Side-chain changes in a minibinder against a lipocalin-like protein

The target was a lipocalin-like domain-containing protein from Cytophagales.

Target sequence: MSASHTWAQTGPAKKAQQLTPYELLQGVWATSKEENAVFWVRGSSLYYTDFQDTPVRYSITASKLTIYNEGTPSTSRIKKLTKDSLVYVNEFGFVGRMYKRK

Starting binder sequence: NKKKFIQFFEDALKMIDELEKLVEDDEELKKMSKKFKKKVQKKLDKAKENLEKISEKRLIAYANQVKEFLYLYKKDIKEYLEEKEDEDED

Here is the predicted structure of the unmutated complex.
């Protein structure tokens, strides 16, 4: 009774299109075709490509990305986050435009 | 060697100063640049104060963030300068 009428059709297409910010952020991000990756995200860790052996922690919501650096968080406002695109404004007002690479 | 990160932060401060000269007519970009410079200076000061105690991993994390921010700043300045040049060539 309680669950039989509410199986909202767990079809992958409908549920799979509602990725969380956490899931959308996963992957390798670069600023252009000519630039190497700037950072990549795997799980709860973010890795800058120049120093990939030293991950940092982050948190993310629909509107904010916070990177934790030695007790001093750096928060950016997210303007766009899709599976392929990330636009954010950092704490100084500079705009980051990142594209996900495979 | 942790001292290389001190030099990197000092070099970053010099670069921020030079980039500011390119946007001296734009008060908003200058204000953003000064805030960024203050943050880099603060990280440099903390690193110098605690050099033997601060982990190399923490210094690397600081350096990575500063490097990312420099990349973003340079791209914003390049776009600013290109927009001004397009307007002047009409």
């Amino acid at each position: 009774m309680s669950a039989s009428h509410t199986w909202a059709q767990t079809g992958p297409a409908k549920k799979a299109q509602q990725l969380t910010p956490y899931e959308l952020l996963q992957g390798v991000w670069a600023t252009s075709k000519e630039e190497n990756a700037v950072f990549w995200v795997r799980g709860s860790s973010l890795y800058y490509t120049d120093f990939q052996d030293t991950p940092v922690r982050y948190s993310i919501t629909a509107s904010k990305l916070t990177i934790y650096n030695e007790g001093t968080p750096s928060t950016s406002r997210i303007k766009k986050l899709t599976k392929d695109s990330l636009v954010y404004v950092n704490e100084f007002g500079f705009v980051g435009r990142m594209y996900k690479r495979k | 060697n942790k001292k290389k990160f001190i030099q990197f932060f000092e070099d970053a401060l010099k670069m921020i100063d030079e980039l500011e000269k390119l946007v001296e007519d734009d008060e908003e970009l200058k204000k953003m640049s000064k805030k960024f410079k203050k943050k880099v200076q603060k990280k440099l000061d903390k690193a110098k104060e605690n050099l033997e105690k601060i982990s190399e991993k923490r210094l690397i994390a600081y350096a990575n963030q500063v490097k990312e921010f420099l990349y973003l700043y340079k791209k914003d300045i390049k776009e600013y300068l290109e927009e001004k040049e397009d307007e002047d060539e009409d």

All structures and changes in binding reported here were predicted by computation, not measured.

The first candidate carried D76N in helix 3 of the binder, where the aspartate had hydrogen-bonded to the backbone of target V95. Introduced into the starting design, D76N produced a predicted gain in binding. The asparagine kept that bond and also lay against target F94, while binder Y71 gained hydrogen bonds to target T31 and E35. A neutral amide probably suited this hydrophobic strand better than a charge. The candidate became the parent sequence, the best design so far, on which further changes were made.

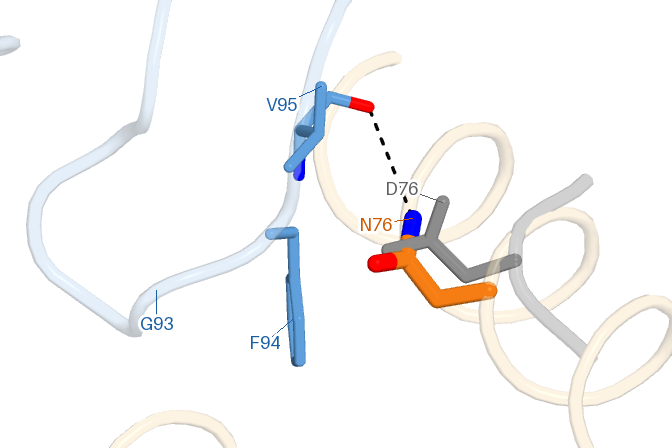
D76N beside target G93, F94 and V95, with the old side chain in gray, the new one in orange and target residues in blue. Each close-up shows one of several predicted models, with close polar atoms joined by dashes; the text counts only contacts that most of the models share.

L72I, a turn earlier in the helix, replaced a leucine that rested on target Y88 and G96. In terms of predicted binding, it was an improvement over the parent sequence. Isoleucine retained those partners and added F94 and V95, suggesting that branching nearer the backbone fitted the strand surface more closely. The change was carried forward alongside D76N.

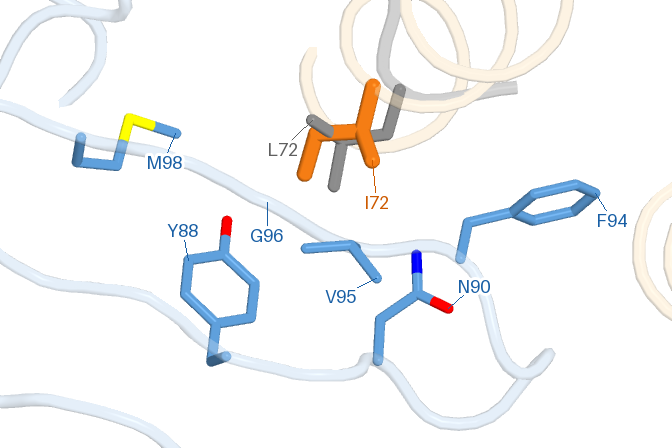
L72I with target Y88, N90, F94, V95, G96 and M98.

I60Q altered a helix 3 isoleucine that lay against target F51. With the parent sequence as the baseline, it lowered predicted affinity. Glutamine made no lasting contact with the target, and the salt bridge from binder K67 to target D50 disappeared. Leaving the F51 ring without this partner was the likely cost.

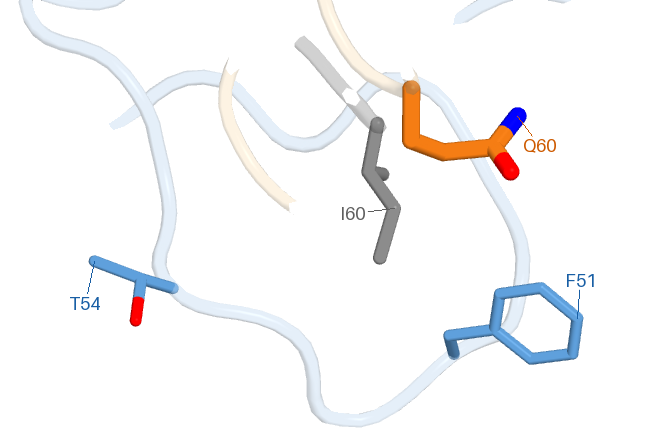
I60Q with target F51 and T54.

N64Q lengthened a helix 3 side chain in contact with target Y48 and F51. The variant showed essentially unchanged binding in the prediction. Glutamine met the same aromatic rings, so the site apparently accommodated either amide. The parent sequence was retained.

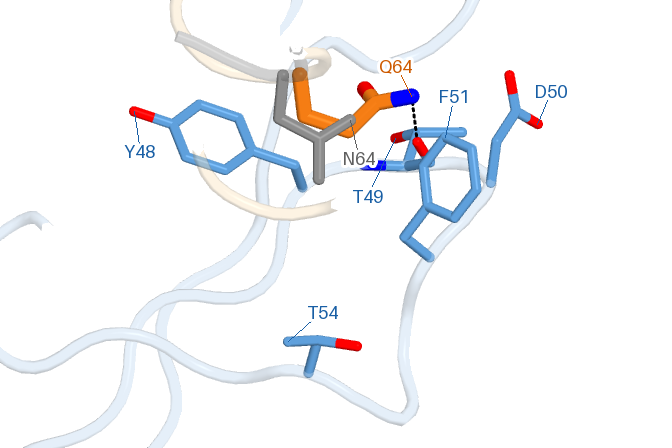
N64Q with target Y48, D50, F51 and T54.

F69V/K75I changed two helix 3 residues, which had touched target F92 and T31, respectively. The resulting complex was predicted to be less tightly bound than that of the parent sequence. Both contacts survived and valine also reached F94, but binder A61 lost its backbone hydrogen bond to target N69. Removing either the ring or the charge could have been responsible.

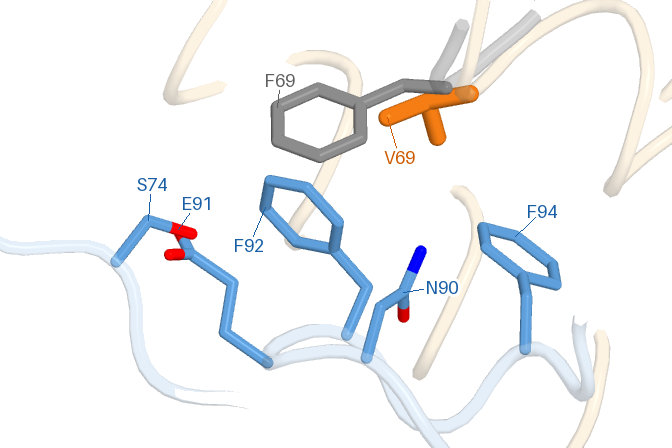
F69V with target N90, F92 and F94.

Q65S shortened a helix 3 glutamine that lay against target N69 and hydrogen-bonded to it. This variant was expected to bind less tightly than the parent sequence. Serine only grazed target Y48 and N69, and was probably too short to maintain the bond.

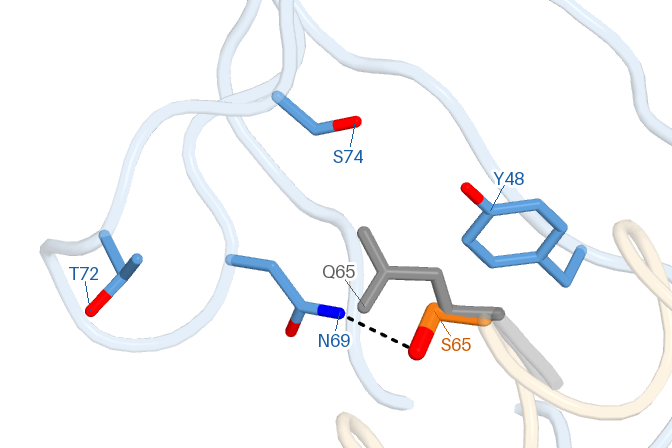
Q65S with target Y48, N69, T72 and S74.

S33D/F69Y combined a change in helix 2, where serine had only brushed target F94, with one at the phenylalanine resting on target F92. Introduced into the parent sequence, the pair produced a large predicted loss in binding. Tyrosine stayed on F92 and added a hydrogen bond to target S74, while aspartate remained marginal to F94. Placing a charge or a hydroxyl near these rings may have been costly, but the two effects could not be separated.

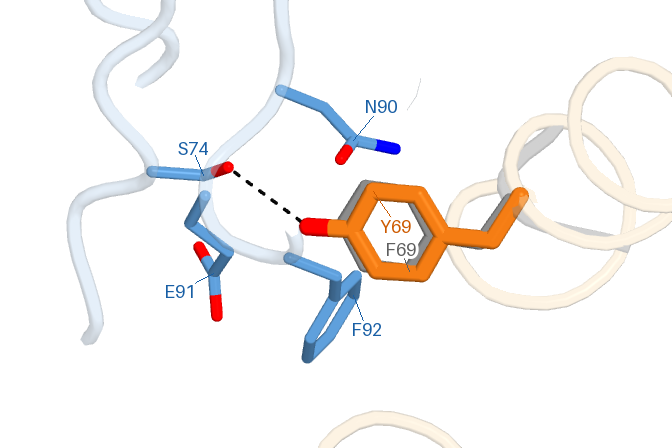
F69Y with target S74, N90 and F92.

N64K put a long, charged side chain in place of the asparagine against target Y48 and F51. For predicted binding, this was a step backward from the parent sequence. Lysine kept both contacts and hydrogen-bonded to target T54, but binder E68 lost its contact with target V38 and its hydrogen bond to Y48. Disturbing this neighbor may have outweighed the new bonds.

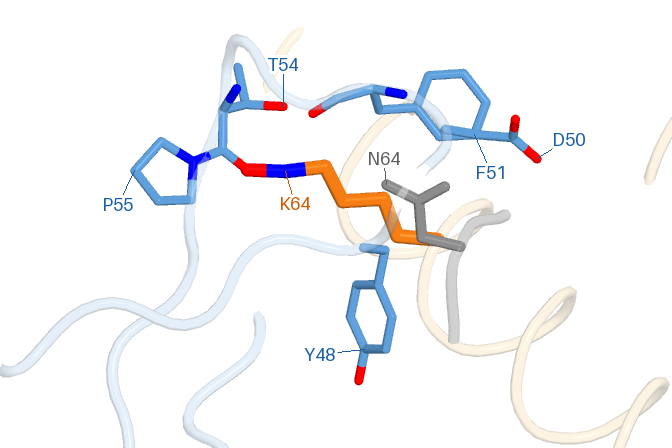
N64K with target Y48, F51 and T54.

F36E replaced a helix 2 phenylalanine that sat against target F92. Relative to the parent sequence, it sharply lowered predicted affinity. The binder could no longer be placed reliably on the target. A carboxylate was presumably a poor substitute for a ring on this hydrophobic patch, and may also have unsettled the binder's own fold.

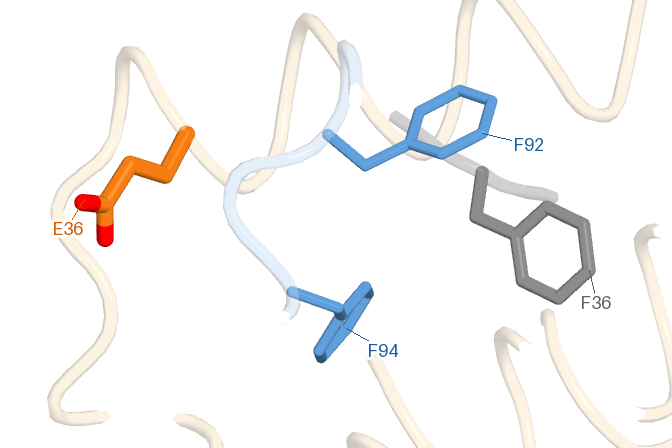
F36E laid onto the pose of the parent sequence, with target F92 and F94.

N76M exchanged the asparagine that touched target F94 and hydrogen-bonded to the V95 backbone. The variant showed reduced binding in the model. Methionine kept the F94 contact but could not make the bond, and binder residues 61 and 65 lost theirs to target N69. Hydrophobic contact alone seemed insufficient at position 76.

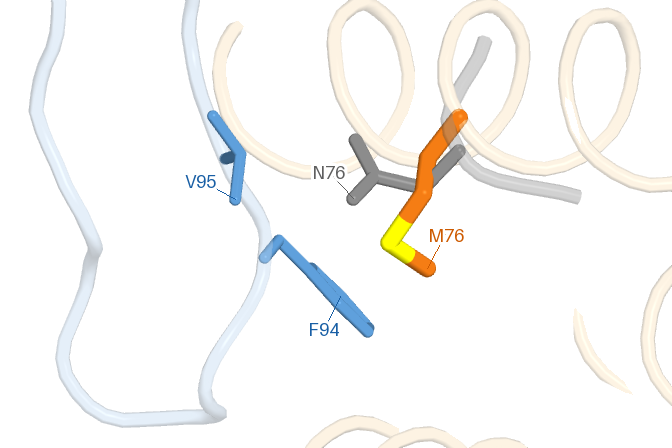
N76M with target F94 and V95.

K35Q removed the charge from a helix 2 lysine that hydrogen-bonded to the backbone of target E91. The modelled complex held together about as tightly as that of the parent sequence. Glutamine lost the bond and only skimmed target F92, implying that the bond contributed little. The change was not kept.

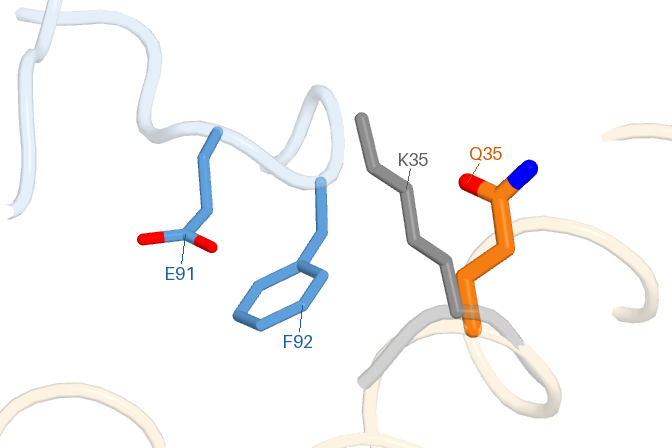
K35Q with target E91 and F92.

N76D restored the original aspartate in place of the asparagine against target F94 and V95, now with isoleucine at position 72. This variant was predicted to bind far less tightly than the parent sequence. Aspartate kept the backbone bond and formed a salt bridge with target R97, yet lost the F94 contact. Together with N76M, this suggested that the position needed both the hydrogen bond and the ring contact, which only asparagine had supplied.

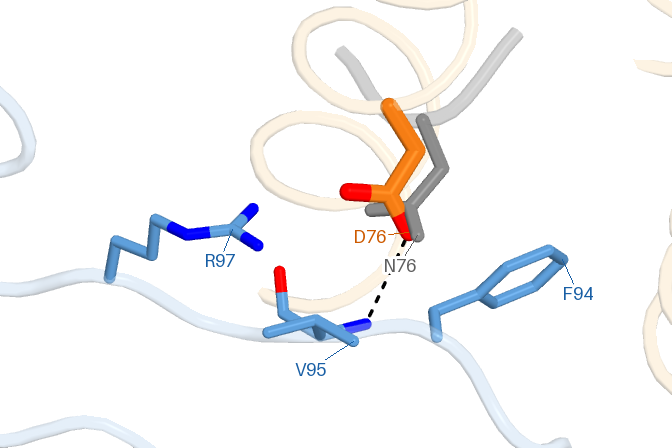
N76D with target F94, V95 and R97.

K57A/N76D paired the same reversion with truncation of a helix 3 lysine that touched target T54. In the parent sequence, these changes produced a large loss in computed binding. No dependable arrangement of the complex emerged. Because N76D had been very damaging alone, the effect of K57A remained unknown.

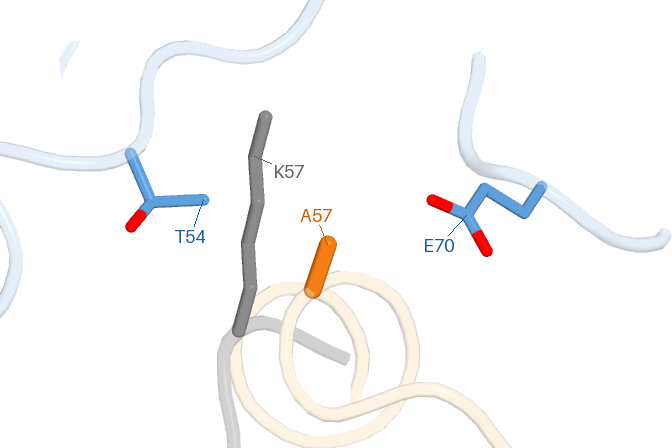
K57A with target T54 and E70.

I72M replaced the isoleucine that spanned target Y88, F94, V95 and G96. In terms of predicted binding, it fell behind the parent sequence. Methionine kept all these partners and added N90, although binder E68 lost contact with target V38. The flexible chain may have fitted less snugly than compact isoleucine, despite its wider reach.

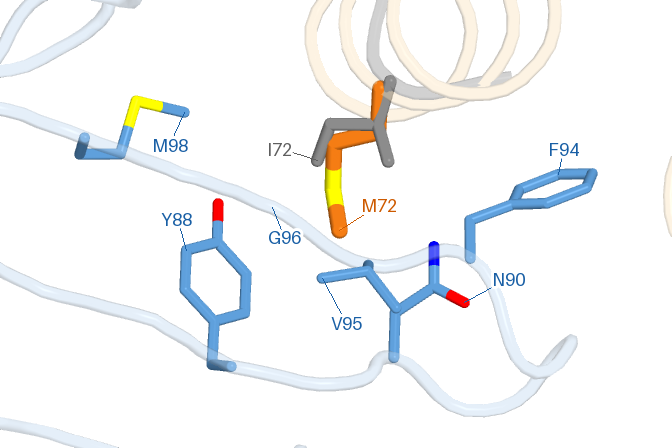
I72M with target Y88, N90, F94, V95 and G96.

F36Y/R58Q changed the helix 2 ring against target F92 and a helix 3 arginine against target E70. Against the baseline of the parent sequence, the pair greatly lowered expected affinity. Each new residue kept its partner, but binder F69 shifted from F92 to F94. A hydroxyl in the aromatic cluster or the loss of positive charge near E70 might explain the result, though neither was tested alone.

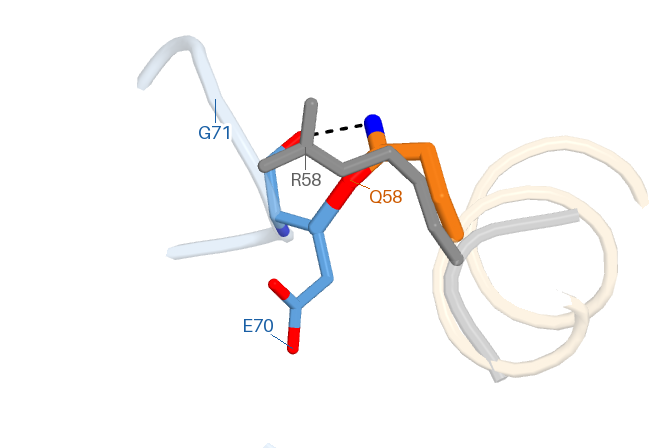
R58Q with target E70 and G71.

Q65N/Y73W shortened the glutamine bonded to target N69 and enlarged a helix 3 ring lying on target F94. The variant showed greatly reduced binding in the prediction. Its position on the target was too uncertain for contacts to be assigned. Shortening residue 65 had already been unfavorable with serine, but crowding by tryptophan was also possible.

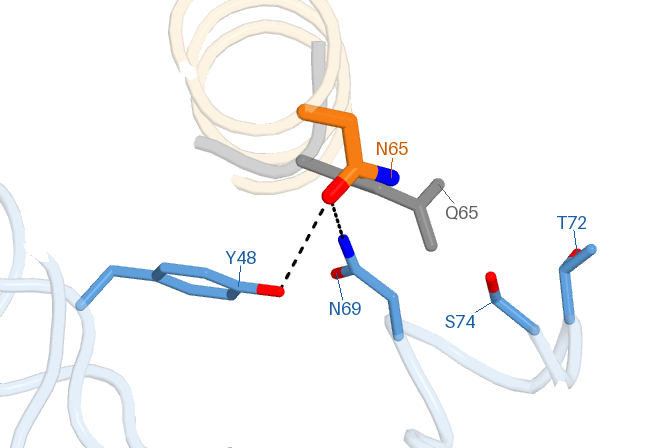
Q65N with target Y48, N69, T72 and S74.

I72A cut back the isoleucine lying across target Y88 and F94 to G96. The complex was computed to be less tightly bound than that of the parent sequence. Alanine made only glancing contacts and no longer reached Y88, probably leaving the space above G96 underfilled.

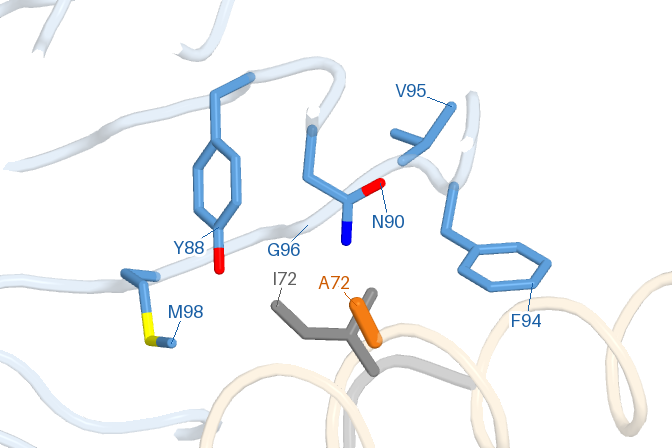
I72A with target Y88, N90, F94, V95 and G96.

N64K/I72K placed lysines at the position facing target Y48 and F51 and at the one covering Y88 and F94 to G96. This variant was predicted to bind much more weakly than the parent sequence. No reliable binding geometry was found. N64K alone had been less harmful, so a charge at the hydrophobic site of residue 72 probably added to the loss.

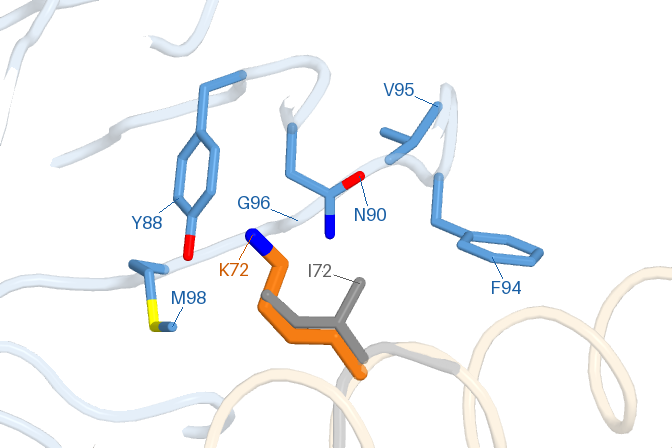
I72K laid onto the pose of the parent sequence, with target Y88, F94, V95 and G96.

I60K/A61M changed adjacent helix 3 residues, the isoleucine against target F51 and an alanine whose backbone hydrogen-bonded to target N69. Introduced into the parent sequence, the pair produced a predicted gain in binding. Lysine preserved the F51 contact, reached T54 and formed a salt bridge with target D53, while methionine lay against target N69 and E70. Unlike glutamine, lysine apparently offered both a hydrocarbon stretch for the ring and a charge for the nearby acid. Both changes were kept, although their separate contributions were unresolved.

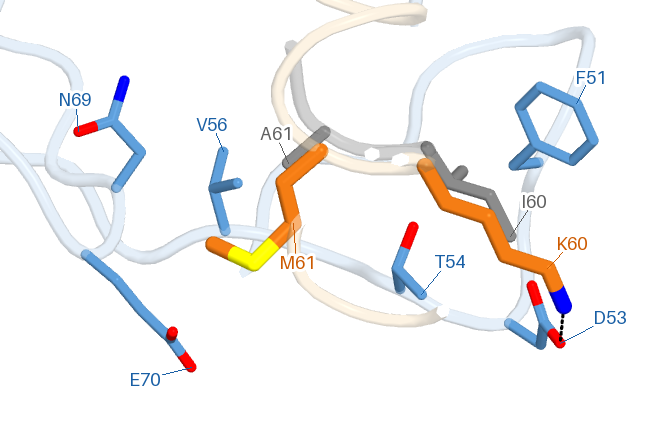
I60K/A61M with target F51, D53, T54, N69 and E70.

This candidate, I60K/A61M/L72I/D76N relative to the start, was the best overall. It had a confidently modelled interface and was predicted to bind far better than the starting design.

Final binder sequence: NKKKFIQFFEDALKMIDELEKLVEDDEELKKMSKKFKKKVQKKLDKAKENLEKISEKRLKMYANQVKEFLYIYKKNIKEYLEEKEDEDED

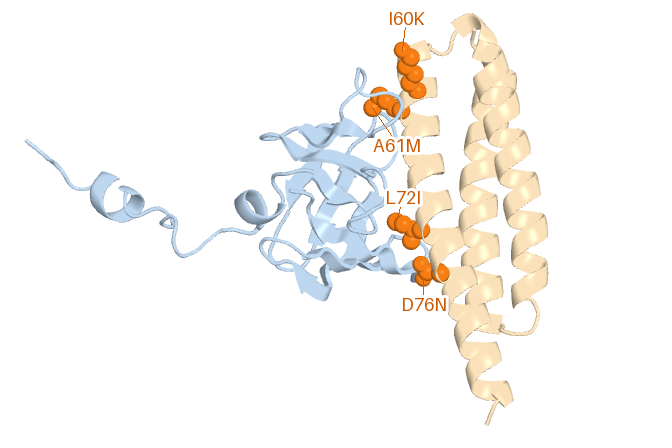
The final complex, with the target in pale blue, the binder in pale orange and side chains that differ from the start as orange spheres.

Overall, the predictions favored a binder that covered the target's hydrophobic surface around Y88 and F92 to G96. This called for a compact, branched hydrophobic residue at binder position 72, best met by isoleucine, and for asparagine at 76 to touch F94 while bonding to the V95 backbone. Phenylalanines at 36 and 69 were best left against target F92, although the evidence for 69 came only from paired changes. Toward target Y48, F51 and N69, the predictions favored a neutral amide at binder position 64, the reach of glutamine at 65, and lysine at 60 together with methionine at 61. Binder K35 tolerated replacement by glutamine. The features to avoid were acids at 36 and 76, lysine at 64 and probably 72, glutamine at 60, and short side chains at 65 and 72. Additional hydrogen bonds or salt bridges did not in themselves improve predicted binding, particularly where existing contacts were lost.